The starting design is an antibody Fv modelled against a Burkholderiales protein, the peptidase M1 alanyl aminopeptidase C-terminal domain-containing protein. The target sequence may be just one domain of it. All structures and effects on binding here are computed, not measured.

Target: MAVAIEHPAFKMNNPNRVRSVIHAFCLNNPASFHQADGSGYAFCAESVLALDPINPQVAARLARGLDRWRHFAQPYQGHMLSALKQVAACETLSADVKEVVSKALAS

Starting design: VH: QVQLVESGGGVVQPGRSLRLSCAASGFTFSSHHMHWVRQAPGKGLEWVAVIWRSGNAQYYTDSVKGRFTISRDNSKNTLYLQMNTLRAEDTAVYYCARGSNNIKYGGFSELDVWGKGTTVTVSS VL: DIQMTQSPSSLSASVGDRVTITCRASQSYRNTLNWYQQKPGKAPKLLIYAIDRLQSGVPSRFSGSGSGTDFTLTISSLQPEDFATYYCQQSDGFFLTFGGGTKVEIK

The two are predicted to dock like this:
């Protein structure tokens, strides 16, 4: 199911409430976050990139949701790695997010 | 060549509905956030909505929230705007716009390709 | 919520003049300020992204600058084809906001 499309927070008009619901989805909702098609991880990466210019600490916390990617079986592991690489490709990344993503990609 | 072509505009009475379409070609549609931007006659640009590249997040300006629904079909390279409960103040040229995917500089929010627009007139 | 105040609302200048347009944001975000040109009856066109980056195909007489909440678009030597309305735009990662526009008329 395309859970992310139906999530009420994604239609909210308040940036602070949007950030709070994104945090809950990525960090406190493992059944929805860990989708075999990788949609939860892709959404997390996009959210990190959207939040990083505004609130690097929140963006970094979200990025930590991908830290343990090596502990997951395929197809989850490959999708989590792809999400991390997408964030890492941004050259204007804050120090906070860069540290998290670099550490996660390192062994 | 990168191109966006809007359609579906017209003249309607208040309270009615319209559905706008935007056909995309010349680029990987699924790699870009897509936006609607409108411009009332003689007025400035007003951002209306965005749908993220996977279709899993949508955001709207306050004045259309609950009335408009943005959607996309990545298999058809098409963006949509369903406009319900139309009001006179929704009268505008509606532009389809592509968010950049230049992730080197943070991307997604600069609108680097625009269609020519489709006109919606809401009048009694 | 980002509010964008753009000034002046209109100006007249001669070919060859240096033209400066300013945009003030209610909040400061990194690398999220863009500039657009719109000629009468046409769709807008991206000129400057990420505060000071020139979009491909845009003449070098256009430049962007600024930091914090104050941003400037400069046309170093106004040409007849620069008759247009100019808009600034910022994003908080989720929502976009345009300035009110500046109409540039050539004497």
């Amino acid at each position: 199911m395309a859970v992310a499309i139906e999530h009420p927070a994604f239609k909210m008009n308040n940036p602070n409430r949007v950030r709070s619901v994104i945090h809950a989805f990525c960090l406190n909702n493992p059944a929805s976050f860990h989708q075999a098609d990788g949609s939860g991880y892709a959404f997390c990466a996009e959210s990190v990139l959207a939040l990083d210019p505004i609130n690097p600490q929140v963006a970094a916390r979200l990025a930590r949701g991908l830290d343990r990617w090596r502990h997951f079986a395929q197809p989850y592991q490959g999708h989590m790695l792809s999400a991390l690489k997408q964030v890492a490709a941004c050259e204007t990344l804050s120090a906070d997010v860069k540290e998290v993503v670099s550490k996660a990609l390192a062994s | 060549q990168v191109q966006l072509v809007e359609s579906g505009g017209g003249v309607v009475q208040p309270g009615r509905s319209l559905r706008l379409s935007c056909a995309a070609s010349g680029f990987t549609f699924s790699s870009h956030h897509m936006h609607w931007v409108r411009q009332a006659p003689g007025k400035g640009l007003e951002w209306v909505a965005v749908i993220w590249r996977s279709g899993n997040a949508q955001y709207y300006t306050d004045s259309v929230k609950g009335r408009f629904t943005i959607s996309r079909d990545n298999s058809k390279n098409t963006l949509y705007l369903q406009m319900n409960t139309l009001r006179a103040e929704d009268t505008a040229v509606y532009y389809c716009a592509r968010g950049s995917n230049n992730i080197k500089y943070g991307g997604f929010s600069e609108l680097d390709v625009w269609g020519k627009g489709t006109t919606v007139t809401v009048s009694s | 919520d980002i509010q964008m105040t753009q000034s002046p609302s209109s100006l007249s200048a001669s070919v060859g003049d240096r033209v400066t347009i300013t945009c003030r944001a209610s909040q400061s975000y990194r690398n999220t300020l863009n500039w657009y040109q719109q000629k009468p009856g046409k769709a807008p066109k991206l000129l400057i992204y990420a505060i000071d980056r020139l979009q491909s195909g845009v003449p070098s007489r256009f430049s962007g600058s600024g930091s914090g909440t104050d941003f400037t678009l400069t046309i170093s030597s106004l040409q007849p084809e620069d008759f247009a309305t100019y808009y600034c735009q910022q994003s908080d990662g989720f929502f976009l906001t345009f300035g009110g526009g500046t109409k540039v008329e050539i004497k």

HC and LC mark the binder's heavy and light chains, each numbered sequentially rather than by an antibody scheme.

The Fv sits across helices and neighbouring loops. In CDR-H2, HC Trp52 lies against target Phe43, Glu46, Ser47 and Ala50, and HC Arg53 forms a salt bridge with target Glu46. CDR-H3 reaches target Ala89 and Glu91. LC Arg30 pairs with target Asp52, while LC Phe94 and Phe95 cover a stretch including target Pro15, Val18 and Ile22. This design is the first running best.

## Trial 1

With HC Asn56Val + HC Tyr105Thr applied, predicted binding is about maintained. The valine keeps the asparagine's contact with target Phe43 and adds Phe10. The threonine, like the tyrosine before it, only grazes the loop around target Thr92. HC Tyr59 and HC Lys104 gain hydrogen bonds, but these additions bring no clear benefit, and neither replacement is kept.

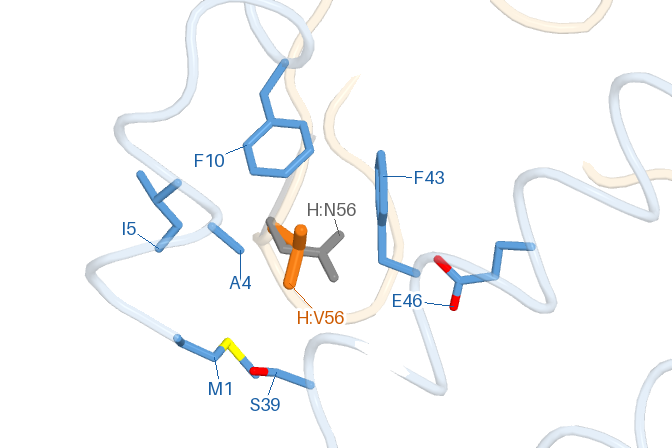
HC Asn56Val near target Phe10 and Phe43, with the old side chain in gray, the new one in orange and target residues in blue. Here and below, any dashes link polar atoms that lie close in one sampled model; the text counts only contacts that most of the models share.

## Trial 2

Outcome for LC Phe94Asn: the binder is predicted to be far looser than the running best. The phenylalanine in CDR-L3 covers a nonpolar patch of target Val18, Ile22, Ala50 and Leu51. The variant cannot be placed reliably, so its contacts are unknown, but a small polar amide is probably a poor cover for that surface. The phenylalanine stays.

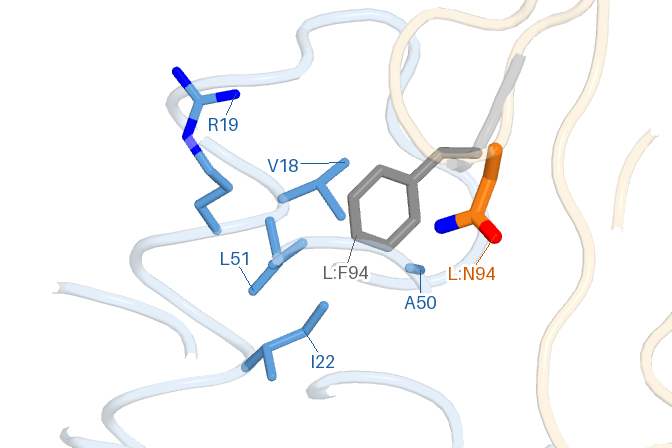
LC Phe94Asn laid onto the earlier design's pose, beside target Val18, Ile22, Ala50 and Leu51.

## Trial 3

For predicted binding, HC Asn56Tyr + LC Arg30Val is harmful. The asparagine touches target Phe43. The arginine holds target Asp52 through a salt bridge and a hydrogen bond to its backbone, neither of which a valine side chain can supply. That loss is a plausible cause, though with no trustworthy pose, crowding by the tyrosine is also possible. The pair is dropped.

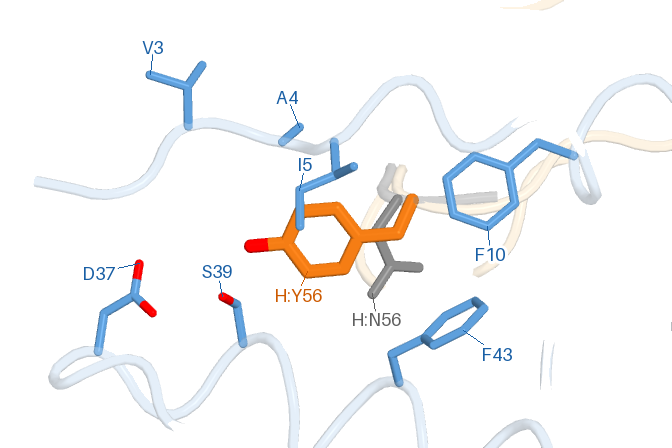
HC Asn56Tyr with target Ile5, Phe10, Ser39 and Phe43.

## Trial 4

The thing to know about LC Phe95Tyr is that it weakens the modelled interaction. The original ring rests on target Asn13 and Pro15, while the variant's placement is uncertain. Tyrosine adds only a hydroxyl, which may lack room or a hydrogen-bond partner here, although the contacts do not settle this. The running best is unchanged.

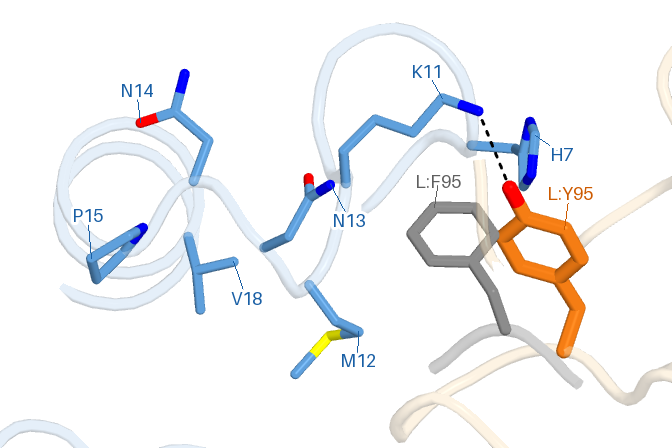
LC Phe95Tyr with target Met12, Asn13, Asn14 and Pro15.

## Trial 5

With LC Phe94Tyr applied, binding is expected to be reduced. No dependable pose emerges to compare with the phenylalanine's packing around target Val18 and Leu51. The setback is smaller than with asparagine, suggesting that the ring preserves some fit while the hydroxyl is costly to bury among nonpolar groups. The replacement is discarded.

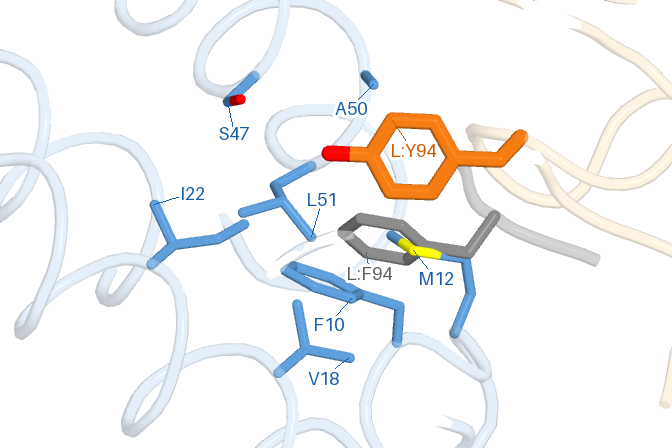
LC Phe94Tyr among target Val18, Ile22, Ser47, Ala50 and Leu51.

## Trial 6

Outcome for HC Ile103Leu + LC Phe94Trp: computed binding is far looser than for the running best. Beforehand, the isoleucine touches target Ala89 and the phenylalanine covers its nonpolar patch. Afterwards, the pose is too uncertain to read. Tryptophan may be too bulky for the patch, but the change of branching in CDR-H3 could contribute. Neither replacement is kept.

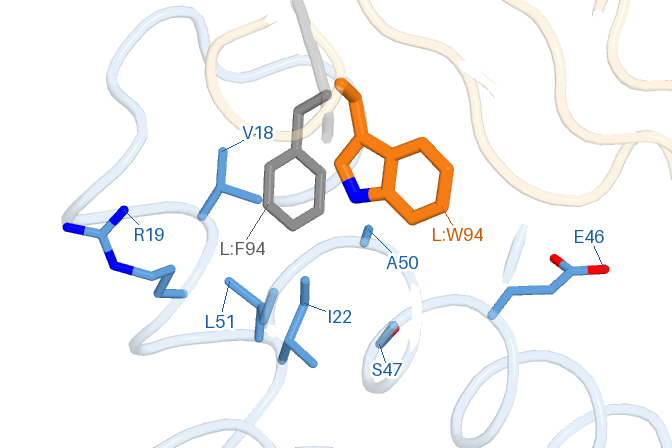
LC Phe94Trp laid onto the earlier design's pose, near target Val18, Ile22, Ala50 and Leu51.

## Trial 7

For modelled binding, HC Gln58Trp is of little consequence. The glutamine only brushes target Phe10 and Lys11, whereas tryptophan lies against both and hydrogen-bonds to the Phe10 backbone. HC Lys104 and LC Asp92 also gain contacts. The fuller interface does not explain the flat result, and the glutamine stays.

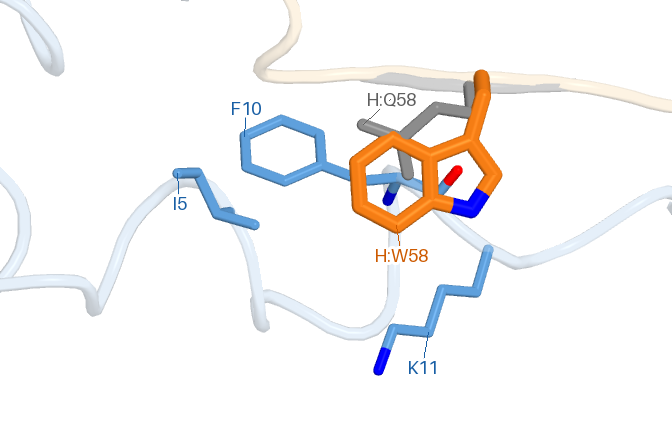
HC Gln58Trp beside target Ile5, Phe10 and Lys11.

## Trial 8

HC Tyr59Thr + LC Phe94Leu leaves the predicted interaction about where it is. The threonine gives up the tyrosine's contact with target Val18 and just skims Phe10. The leucine keeps target Val18 and Leu51 but loses Ile22 and Ala50, while LC Asn31 picks up target Thr92. Unless the changes offset each other, LC position 94 seems to need a moderately sized nonpolar group more than a ring. The starting design remains the running best.

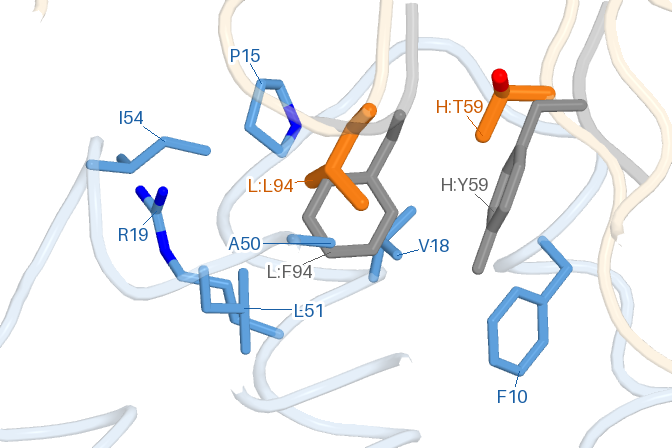
LC Phe94Leu and HC Tyr59Thr with target Phe10, Val18, Ala50 and Leu51.

## Trial 9

With HC Tyr105Phe + LC Arg30Gln applied, predicted binding is reduced. The tyrosine has only a glancing contact with target Thr92, while the arginine pairs with target Asp52 and leans on Pro53 and Ser94. The variant has no reliable placement. Glutamine is polar but neutral, so this result and trial 3 both suggest that the charge matters, though neither isolates it. The pair is set aside.

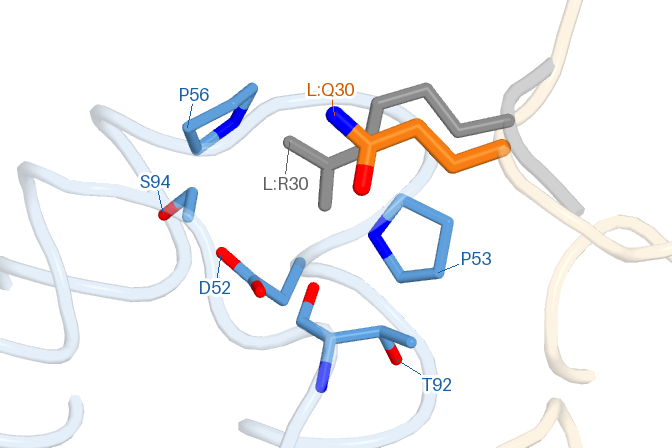
LC Arg30Gln laid onto the earlier design's pose, beside target Asp52, Pro53 and Ser94.

## Trial 10

Outcome for HC Gly55Ile: the binder is predicted to be far tighter than the running best. Glycine, with no side chain, hardly reaches target Ile5. Isoleucine extends from CDR-H2 onto target Phe10, Ser39 and Phe43.

Its neighbours engage too. HC Ser54 settles against target Ala42 and Phe43, and HC Gln58 makes a backbone hydrogen bond with target Met12, although HC Arg53 loses its bond to target Gln86. The gain probably comes from burying aromatic surface that glycine leaves uncovered, helped by closer seating of the loop. This variant becomes the running best.

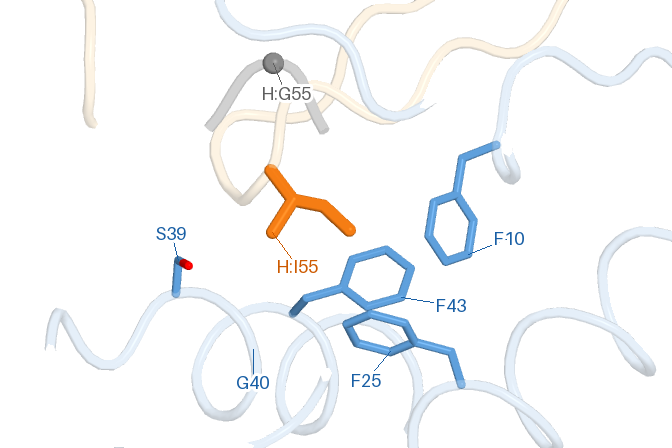
HC Gly55Ile, with the old binder laid onto the new pose, near target Phe10, Phe25, Ser39 and Phe43.

## Trial 11

For predicted binding, HC Ile55Leu + LC Tyr29Phe is beneficial. Leucine keeps target Ser39 and Phe43 and trades Phe10 for Ile5 and Phe25. Nearby, HC Ala57 now meets target Phe43 and HC Tyr60 meets target Lys11. At LC position 29, the ring rests on target Ile54 with or without its hydroxyl.

Leucine branches farther from the backbone and may fit this nonpolar site better, but the credit cannot be divided between the replacements. Both are carried forward in the new running best.

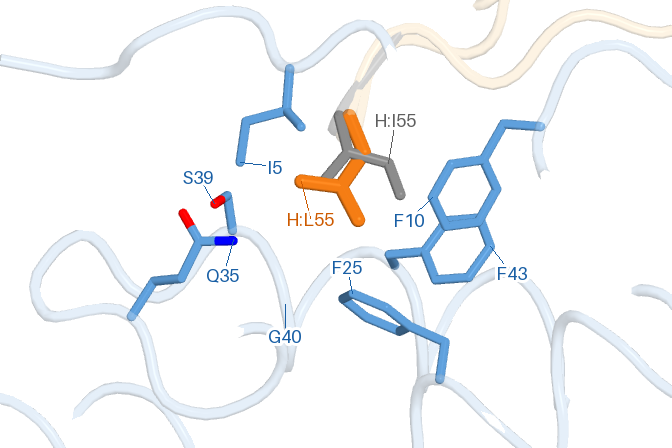
HC Ile55Leu among target Ile5, Phe10, Phe25, Ser39 and Phe43.

## Trial 12

The thing to know about HC Arg53Tyr is that it greatly weakens the modelled interaction. Tyrosine still lies against target Glu46 but cannot form the arginine's salt bridge. New hydrogen bonds, from the tyrosine to target Gln86 and from HC His33 to target Glu46, apparently cannot stand in for a positive charge beside that carboxylate. The arginine stays.

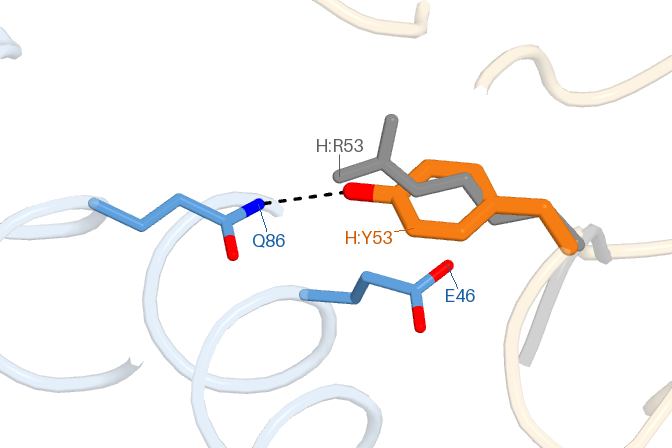
HC Arg53Tyr with target Glu46 and Gln86.

## Trial 13

With HC Ser54Tyr applied, binding is expected to hold roughly steady. Both side chains touch target Ala42 and Phe43. The serine's hydrogen bond to target Glu46 gives way to packing by the tyrosine, and HC His33 bonds to that glutamate instead. The position seems to have room for a large neutral group without profiting from it, so the serine is retained.

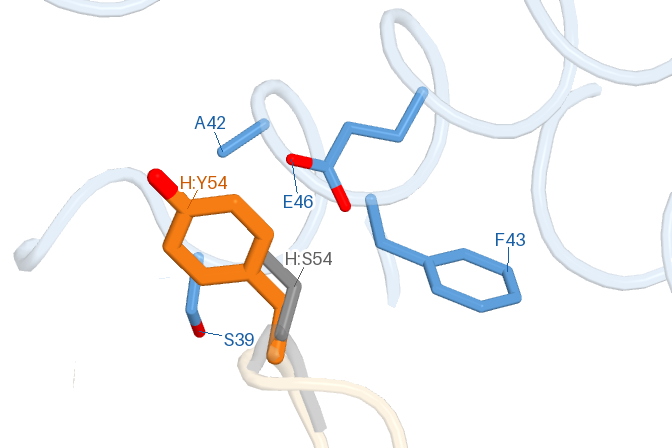
HC Ser54Tyr beside target Ser39, Ala42, Phe43 and Glu46.

## Trial 14

Outcome for HC Ser54Asp + HC Phe108Tyr: computed binding is far looser than for the running best. Aspartate keeps the contacts with target Ala42 and Phe43 but puts a negative charge beside Glu46, where serine offers a hydrogen bond. HC Ala57 also loses target Phe43. In CDR-H3, either ring at HC position 108 lies on target Glu46 and Leu49.

Since trial 13 gives up the serine's bond without clear cost, repulsion is the likelier cause, though the added hydroxyl is not tested alone. The pair is dropped.

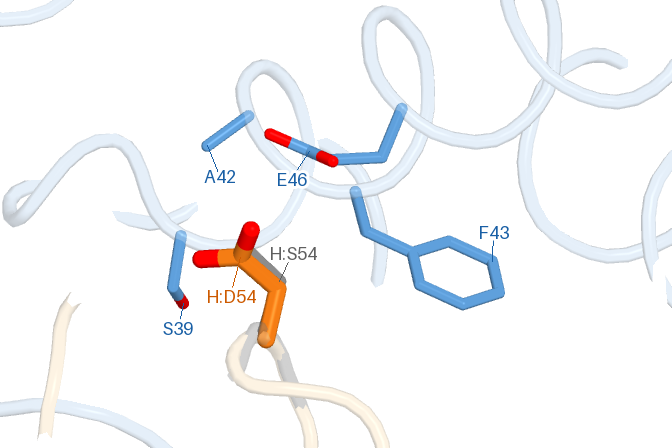
HC Ser54Asp beside target Ser39, Ala42, Phe43 and Glu46.

## Trial 15

For predicted binding, LC Thr32Val + LC Gly93Ala makes little difference. Valine sits on target Pro53 as the similarly shaped threonine does. Alanine turns the glycine's faint touch into packing against target Ala50 and Leu51, and LC Asp92 gains a salt bridge with target Arg19. Why these additions bring no benefit is unclear, and the running best stands.

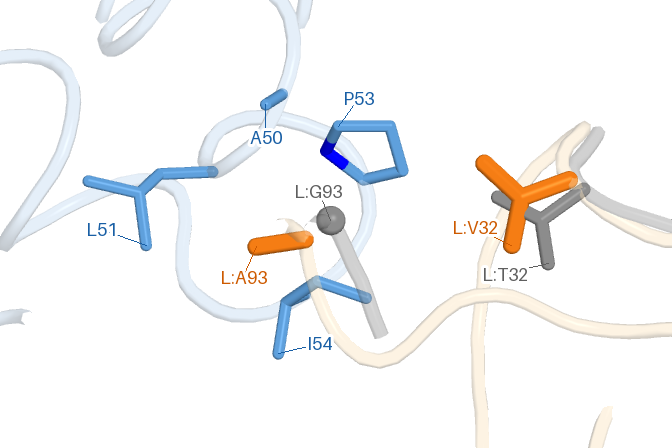
LC Gly93Ala and LC Thr32Val with target Ala50, Leu51, Pro53 and Ile54.

## Trial 16

HC Tyr59Asp + LC Asn31Arg sharply weakens the predicted interaction. The tyrosine lies against target Met12 and Val18, whereas aspartate scarcely reaches Lys11 and Met12. HC Leu55 loses target Ile5, and HC Gln58 loses its backbone bond to target Phe10 and its packing against Lys11. The arginine makes fuller contact with target Thr92 than the asparagine does.

Threonine at HC position 59 is tolerated in trial 8, in an earlier background, so the trouble may be a charge near nonpolar surface that unsettles CDR-H2. A contribution from the arginine cannot be excluded. Neither replacement is kept.

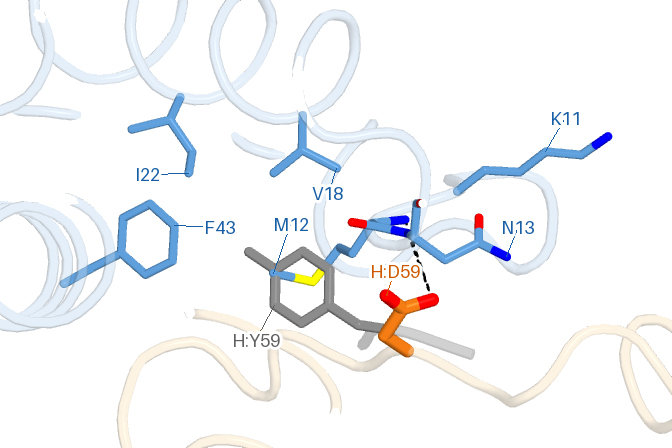
HC Tyr59Asp near target Lys11, Met12, Asn13 and Val18.

## The resulting design

The overall best is the design from trial 11, which differs from the start by HC Gly55Leu + LC Tyr29Phe. It has a confidently modelled interface and is predicted to bind far better than the starting design.

Final sequence: VH: QVQLVESGGGVVQPGRSLRLSCAASGFTFSSHHMHWVRQAPGKGLEWVAVIWRSLNAQYYTDSVKGRFTISRDNSKNTLYLQMNTLRAEDTAVYYCARGSNNIKYGGFSELDVWGKGTTVTVSS VL: DIQMTQSPSSLSASVGDRVTITCRASQSFRNTLNWYQQKPGKAPKLLIYAIDRLQSGVPSRFSGSGSGTDFTLTISSLQPEDFATYYCQQSDGFFLTFGGGTKVEIK

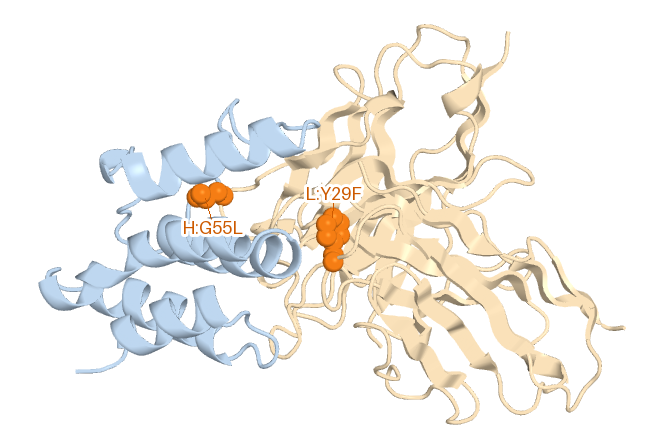
The whole final complex, with the target in pale blue, the binder in pale orange and the side chains that differ from the start as orange spheres.

## What this target wants

The predictions favor a branched nonpolar side chain, leucine or isoleucine, at HC position 55, against the surface around target Phe43 and alongside the packing of HC Trp52. They also favor positive partners for the target's acids: HC Arg53 for Glu46 and, on less direct evidence, LC Arg30 for Asp52. LC position 94 suits a medium-sized nonpolar group over target Val18 and Leu51, either phenylalanine or apparently leucine. LC position 95 prefers phenylalanine to tyrosine, while HC position 54 accepts serine or tyrosine.

The predictions argue against removing either arginine and against polar groups at LC position 94. Judging from paired replacements, they also discourage tryptophan there and aspartate at HC positions 54 and 59. Added contacts often change little, so what they favor most is covering the target's nonpolar surface while keeping its salt bridges to the binder intact.